# Reading a nanobody interface, swap by swap

The target, a bacterial dinitrogenase iron-molybdenum cofactor biosynthesis domain-containing protein: MNPLIAVTSQNRKTVTSHAGLCRKFWLYPIENGMPGERRLVELAKDESFRATPGGLPAALTGITAFISQGMGQGMLMRLQRMGVQGWITAEADPDAAVQAFLRGEASAQPEEHGPEQDHDHEDEDED

The starting binder, a nanobody (VHH): EVQLLESGGGLVQAGDSLRLSCAASGRTYSIIMMGWFRQAPGKEREFVAAINFVFRSTYYADSVKGRFTISRDNAKNTVYLQMNSLKPEDTAIYYCAASVSGKIGPPSDESDYDYWGQGTQVTVSS

Co-folded model of the target and the binder:
């Protein structure tokens, strides 16, 4: 099967800054090395990364890469065990993020103390 | 930082098969490509095979096509080189290499690989 790239996009317009709570994703099939027509998928009510430990939510079955503006080392290791390439983009536009990934641009570094730490007491906005 | 450990080398007869393994440890989620290179005595190190994790594609030197197969264990941080129909000219030290950079250059270019193992000897006798 051709590569299938998921991009986190909770607001459906920009890449989500924090992968772990995102429920909406653009899926990009890659055809002849180029992105095809993207489609939006949304996790089912009872789906989440937290609800599927050690696996992928069903809506993301078949992805080969997973792109967000931020995720922790734990998420990256989880994706790797599933054979999915995690990649952290600086791009805000989902189409641009996919193009940068396919050009082989370097991933940004993961957060060492990802979303599981609790020093986030003034977290009215993630960004 | 990534560490690579090759295993599976040894002495075999021409026509035999051998499987090399390369186990990665450390920040393995950053790896985007892994490859095998080899160096025979008195020769320059040469490309053997690579697997690109982004495109899930495999690449081979002409001298090994049809005889060698590179593969990846998705559940482990390990790639394999299955070497069939071995010839005396396959005798070399085999090195595993990994790229963690965003540059996805030619798989045969040593400068695109950031981490290297210490190598494992393969000796094929007549």

Numbering runs sequentially along each chain, with no antibody scheme. The site spans a target helix bearing Q73, L76, M77 and Q80, a strand bearing Q85, another helix bearing F101 and L102, and nearby loops. Every structure and outcome here is computed, and none is measured. Each mutant is built from, and compared with, the incumbent, the best design so far.

## The three CDR loops

Binder V54, in CDR2, rests against target F101. What does V54D do to predicted affinity?

Prediction: It falls sharply. No reliable pose emerges, probably because a charged carboxylate is costly to bury against an aromatic ring.

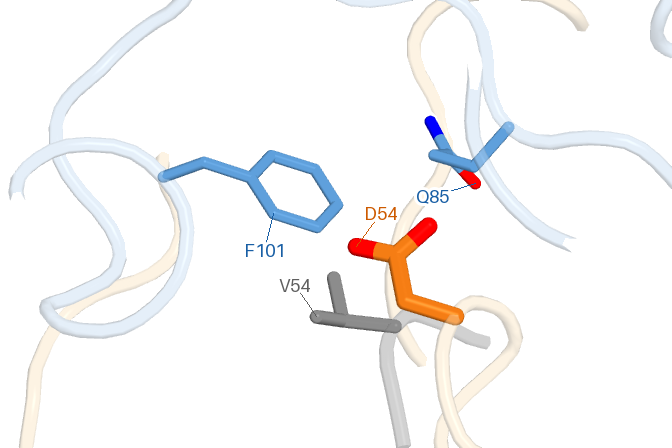
V54D, overlaid on the earlier pose near target Q85 and F101, with the old side chain gray, the new one orange and target residues blue. Here and below, any dashes link polar atoms that lie close in one sampled model; only those that persist from model to model count as bonds in the text.

In CDR1, binder R27 hydrogen-bonds to target Q109, and T28 to target Q80. Would R27L+T28G hurt the binder's grip?

Prediction: Yes, binding should weaken greatly, and the pose is uncertain. Both polar side chains go, and glycine may loosen the loop, but neither swap can be blamed alone.

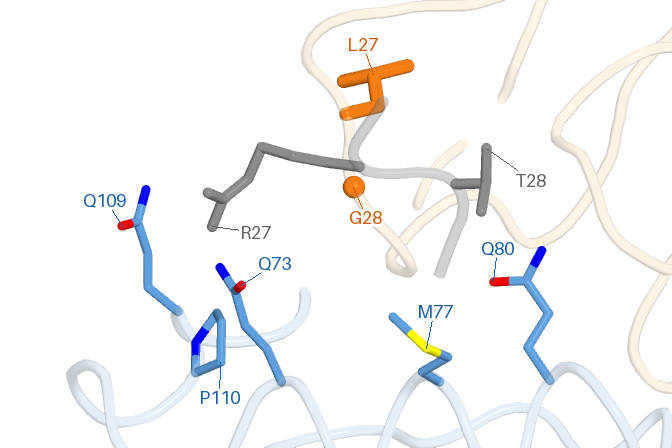
R27L+T28G with target Q73, M77, Q80, Q109 and P110.

Binder I104, in CDR3, lies against target G104. Is I104Q expected to increase affinity?

Prediction: No, little change is expected, so the incumbent stays. The glutamine hydrogen-bonds to the backbone of target R103, and binder V54 reaches target L102, while binder R27 loses its bond. These changes may cancel.

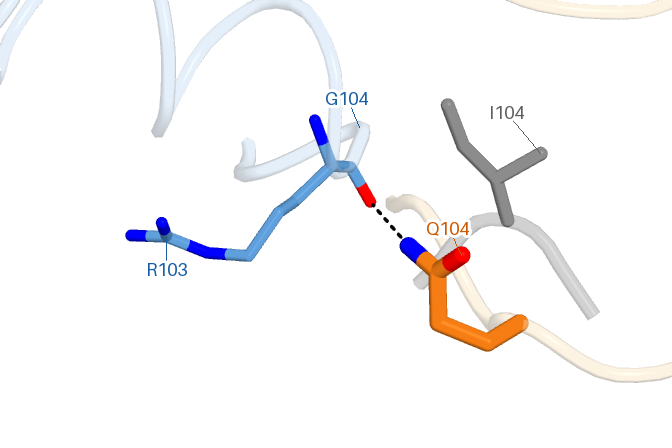
I104Q with target R103 and G104.

Neither binder M34 (CDR1) nor S101 (CDR3) touches the target consistently. How does M34T+S101R alter the interaction?

Prediction: It is enhanced, and this mutant becomes the incumbent. Binder R101 takes over from I104 against target G104, while T34 makes no lasting contact. Binder I32 now meets target Q85 and F101, and V54's backbone bonds to target T64. The loops may sit better, though the credit cannot be divided between the swaps.

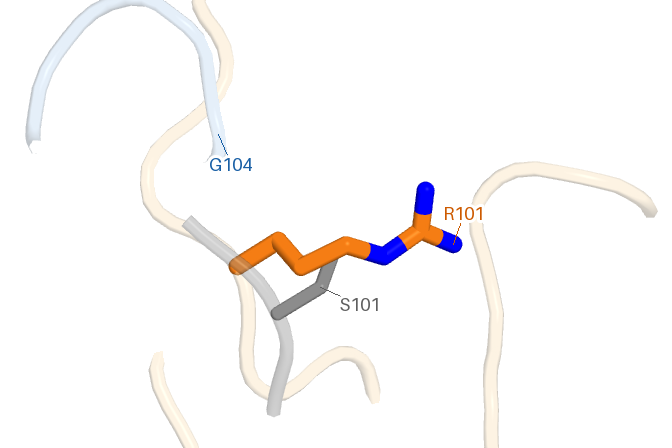
S101R with target G104.

## Around target Q85 and F101

Binder V54 now nestles against target Q85 and F101, keeping that bond to T64. What change in predicted affinity follows V54Y?

Prediction: A steep fall. The tyrosine reaches target P3, I5, T64, A65 and F101, but the backbone bond disappears, as does binder R56's contact with T64. Together with the aspartate result, this suggests a spot suited to something small and nonpolar.

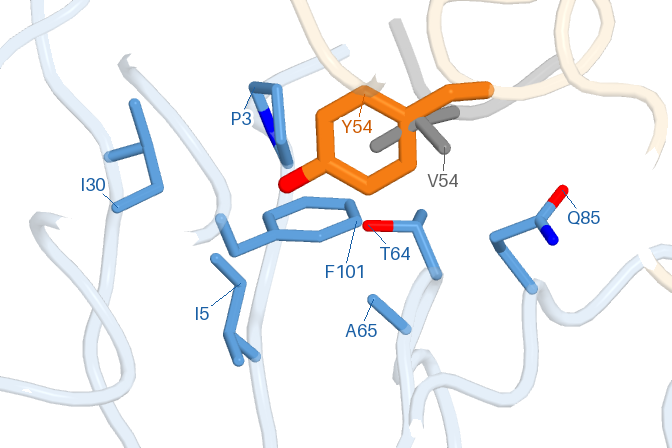
V54Y with target P3, I5, T64, A65, Q85 and F101.

Binder I32, in CDR1, also leans on target Q85 and F101. Would I32F hurt the grip?

Prediction: No, binding should hold steady, and the swap is not kept. The ring adds target W87, while binder R101 leaves target G104. There seems to be room for bulk here, without net benefit.

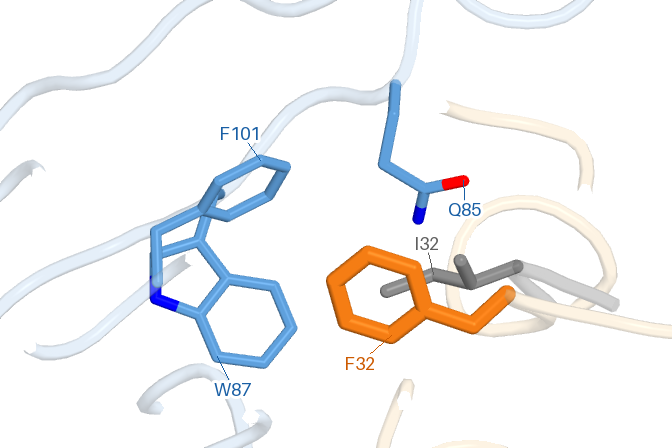
I32F with target Q85, W87 and F101.

Its neighbor, binder I31, only grazes target Q85. Should I31F increase affinity?

Prediction: No, a decrease is expected. The new residue's backbone bonds to Q85, but binder R27 loses target Q109. The ring finds no packing partner and may disturb CDR1.

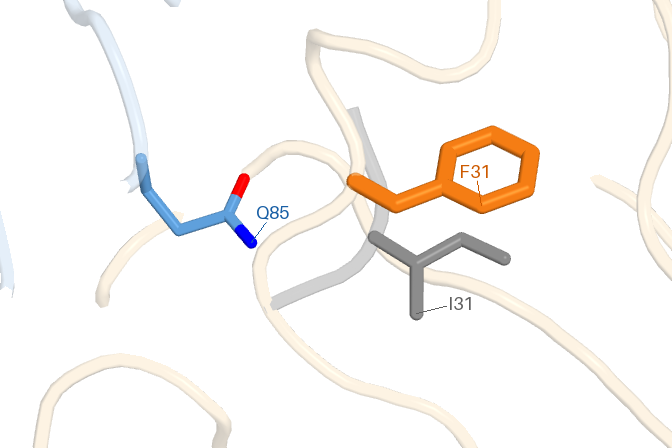
I31F with target Q85.

## Binder position 29 and the target helix

Binder Y29, in CDR1, covers target Q73, L76, M77, Q80 and P110, and its backbone bonds to Q85. How does Y29T alter the interaction?

Prediction: It is diminished. Threonine keeps the backbone bond and the middle of the patch but loses Q73 and P110, and binder T28 loses a bond to Q80. The shorter side chain apparently cannot span the surface.

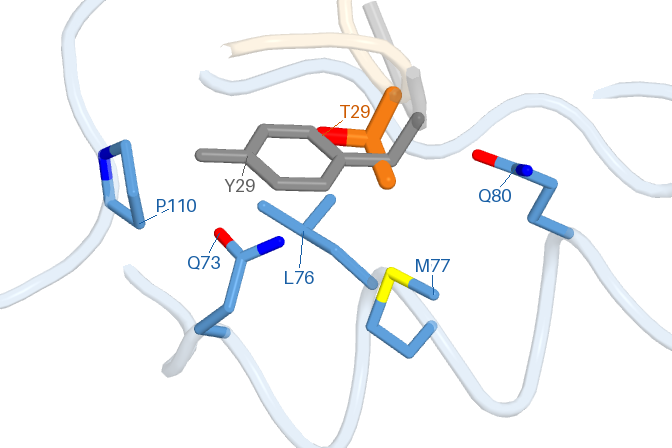
Y29T with target Q73, L76, M77, Q80 and P110.

What happens to predicted affinity with Y29S, which puts serine on that same patch?

Prediction: It drops steeply, with no dependable pose. Serine lacks even threonine's methyl group, so it probably offers target L76 and M77 too little nonpolar surface.

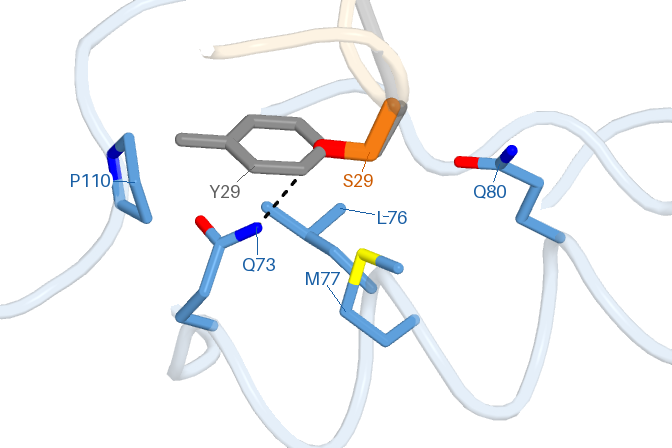
Y29S with target Q73, L76, M77, Q80 and P110.

Would Y29M, a long nonpolar replacement for the same ring, hurt the grip?

Prediction: Yes, it should weaken binding greatly, and again the pose is unresolved. Hydrophobicity alone seems insufficient; the flat, rigid shape of tyrosine may matter.

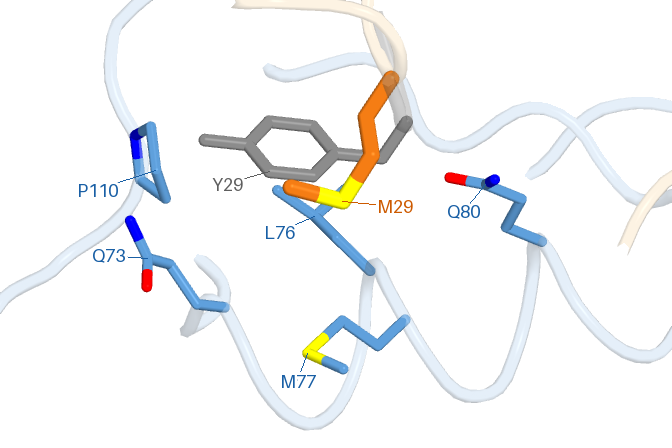
Y29M with target Q73, L76, M77, Q80 and P110.

## The CDR2 tip

Binder F55 sits against target P3. Is F55L expected to raise affinity?

Prediction: Yes, an increase is expected, and this mutant is the new incumbent. Leucine only brushes target P3, I30 and L102, but binder framework residue N74 gains bonds to the backbones of target Q80 and R81. Perhaps leucine fits this nonpolar corner in a way that lets the whole binder settle.

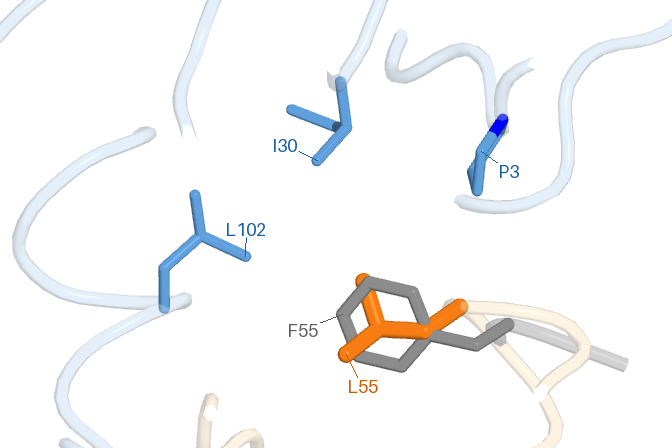
F55L with target P3, I30 and L102.

Binder R56 lies along target T64. How does R56K alter the interaction?

Prediction: It is weakened. Lysine keeps both the positive charge and the T64 contact, so the contacts do not explain the loss. Arginine's broader, hydrogen-bonding tip may matter.

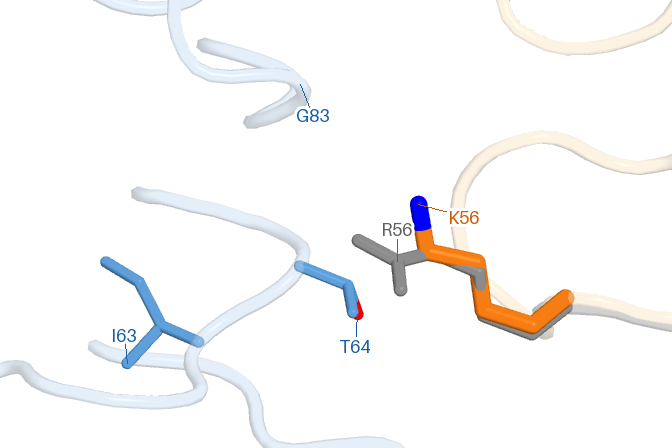
R56K with target I63, T64 and G83.

Binder L55 lightly touches target P3, I30 and L102. What does L55V do to predicted affinity?

Prediction: It falls a long way. Valine meets only P3, binder N74 loses both its bonds, and binder T28 loses its backbone bond to target Q80. Valine may be too short, or its early branching may strain the loop.

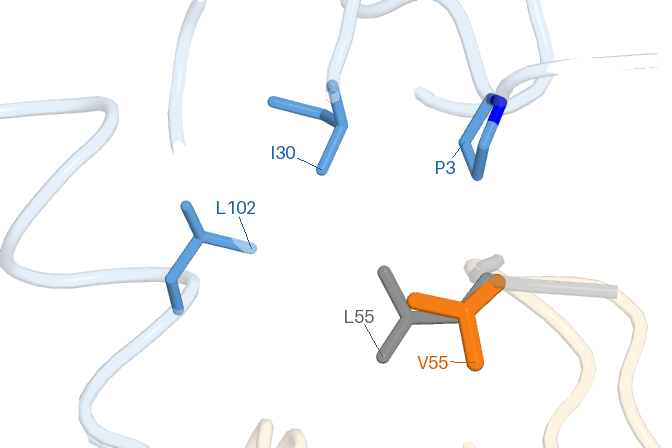
L55V with target P3, I30 and L102.

## Across the site, from CDR1 to CDR3

Binder Y29 covers the target helix from Q73 to Q80, while I32 touches target Q85 and F101. Would Y29V+I32V hurt the grip?

Prediction: Yes, it should weaken severely. V29 loses target Q73, V32 trades target F101 for W87, and binder N74's bonds vanish. Losing the ring is a plausible cause, though the swaps are not separated.

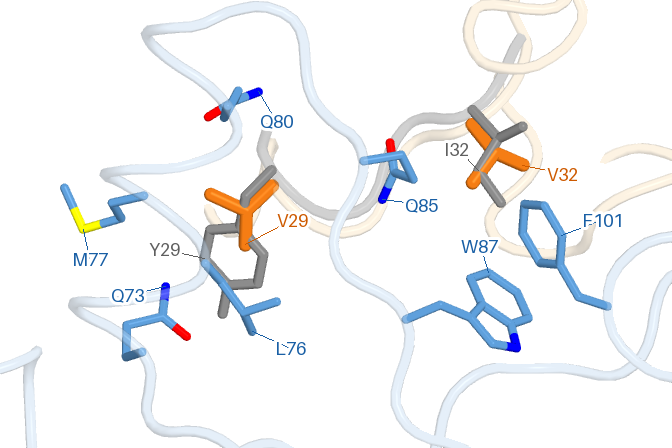
Y29V+I32V with target Q73, L76, M77, Q80, Q85, W87 and F101.

Binder G102, in CDR3, shares a backbone-to-backbone hydrogen bond with target G104. Is G102L expected to increase affinity?

Prediction: Yes, a large increase is expected, making this the incumbent. The new leucine presses against target F101 and L102. Burying that nonpolar surface, which glycine cannot cover, apparently outweighs losing the backbone bond, binder N74's bonds and I32's contact with F101.

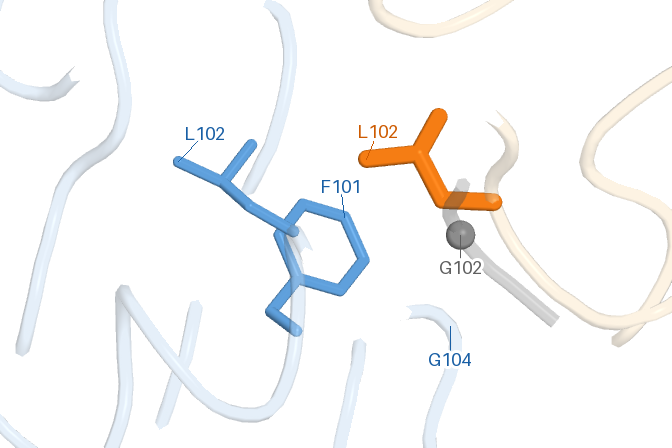
G102L with target F101, L102 and G104.

Binder Y29 touches target Q73, L76, M77 and P110, while R56 lies on target T64 and bonds to the backbone of G83. How does Y29E+R56S alter the interaction?

Prediction: It is greatly diminished, with no trustworthy pose. A charge arrives at a largely nonpolar patch, and serine lacks arginine's reach; either or both could be responsible.

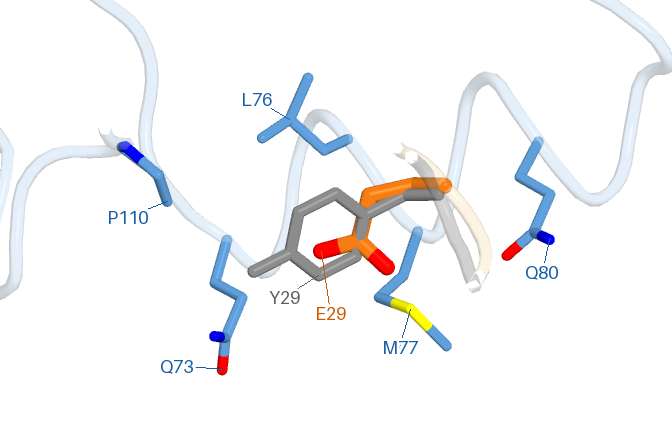
Y29E, overlaid on the earlier pose, with target Q73, L76, M77, Q80 and P110.

With binder Y29 on that same patch and I32 against target Q85, what change in predicted affinity follows Y29M+I32L?

Prediction: A large drop. M29 keeps only target Q73 and L76, and loses the backbone bond to Q85. L32 adds target F101, and binder I31, F53 and R72 engage Q85, evidently without compensating. This fits the earlier result for Y29M alone.

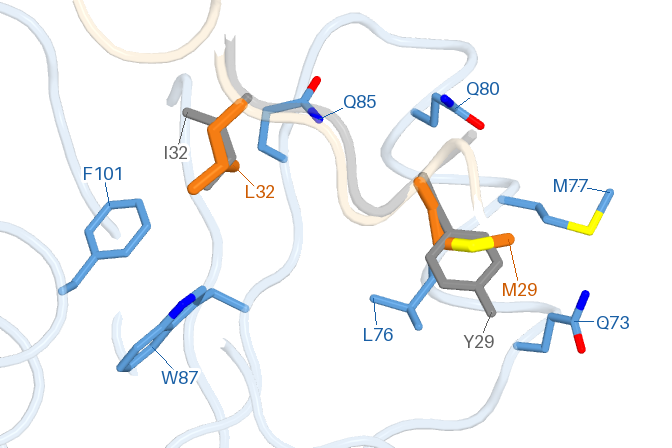
Y29M+I32L with target Q73, L76, M77, Q80, Q85, W87 and F101.

Binder T28 hydrogen-bonds to target Q80 through both backbone and side chain. Would T28P hurt the grip?

Prediction: No, binding should stay about level, and the incumbent remains. Proline makes no lasting contact, but binder N74's backbone picks up Q80. That bond, or a stiffer loop, may offset the loss.

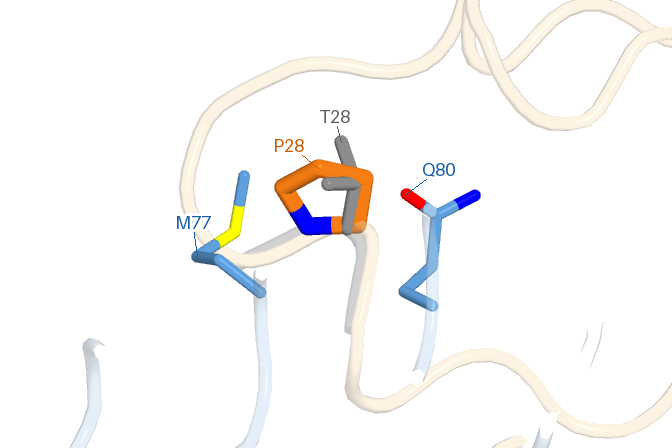
T28P with target M77 and Q80.

## What this target wants

The best design carries M34T+F55L+S101R+G102L, with a confidently modelled interface and far better predicted binding than the start.

Its sequence: EVQLLESGGGLVQAGDSLRLSCAASGRTYSIIMTGWFRQAPGKEREFVAAINFVLRSTYYADSVKGRFTISRDNAKNTVYLQMNSLKPEDTAIYYCAASVRLKIGPPSDESDYDYWGQGTQVTVSS

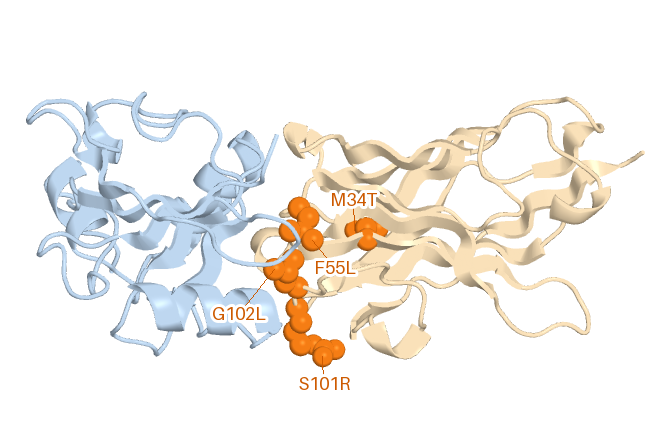
The final complex, with the target pale blue, the binder pale orange and side chains that differ from the start as orange spheres.

The predictions favor well-fitted nonpolar contacts. On the binder, keep tyrosine at 29 across the target's L76 and M77 patch, compact valine at 54 against target F101, and leucine at 55 near target P3. Place leucine at binder 102 to cover target F101 and L102, and keep arginine at binder 56 beside target T64. Binder T34 and R101 are favored as a pair.

Binder R27, T28 and framework N77 supply hydrogen bonds to target Q109 and Q80, although position 28 tolerates proline, just as 32 tolerates phenylalanine and 104 glutamine. The predictions argue against smaller or more flexible residues at binder 29, aspartate or tyrosine at 54, valine at 55, lysine at 56 and phenylalanine at 31. Touching more of this target does not by itself improve predicted binding.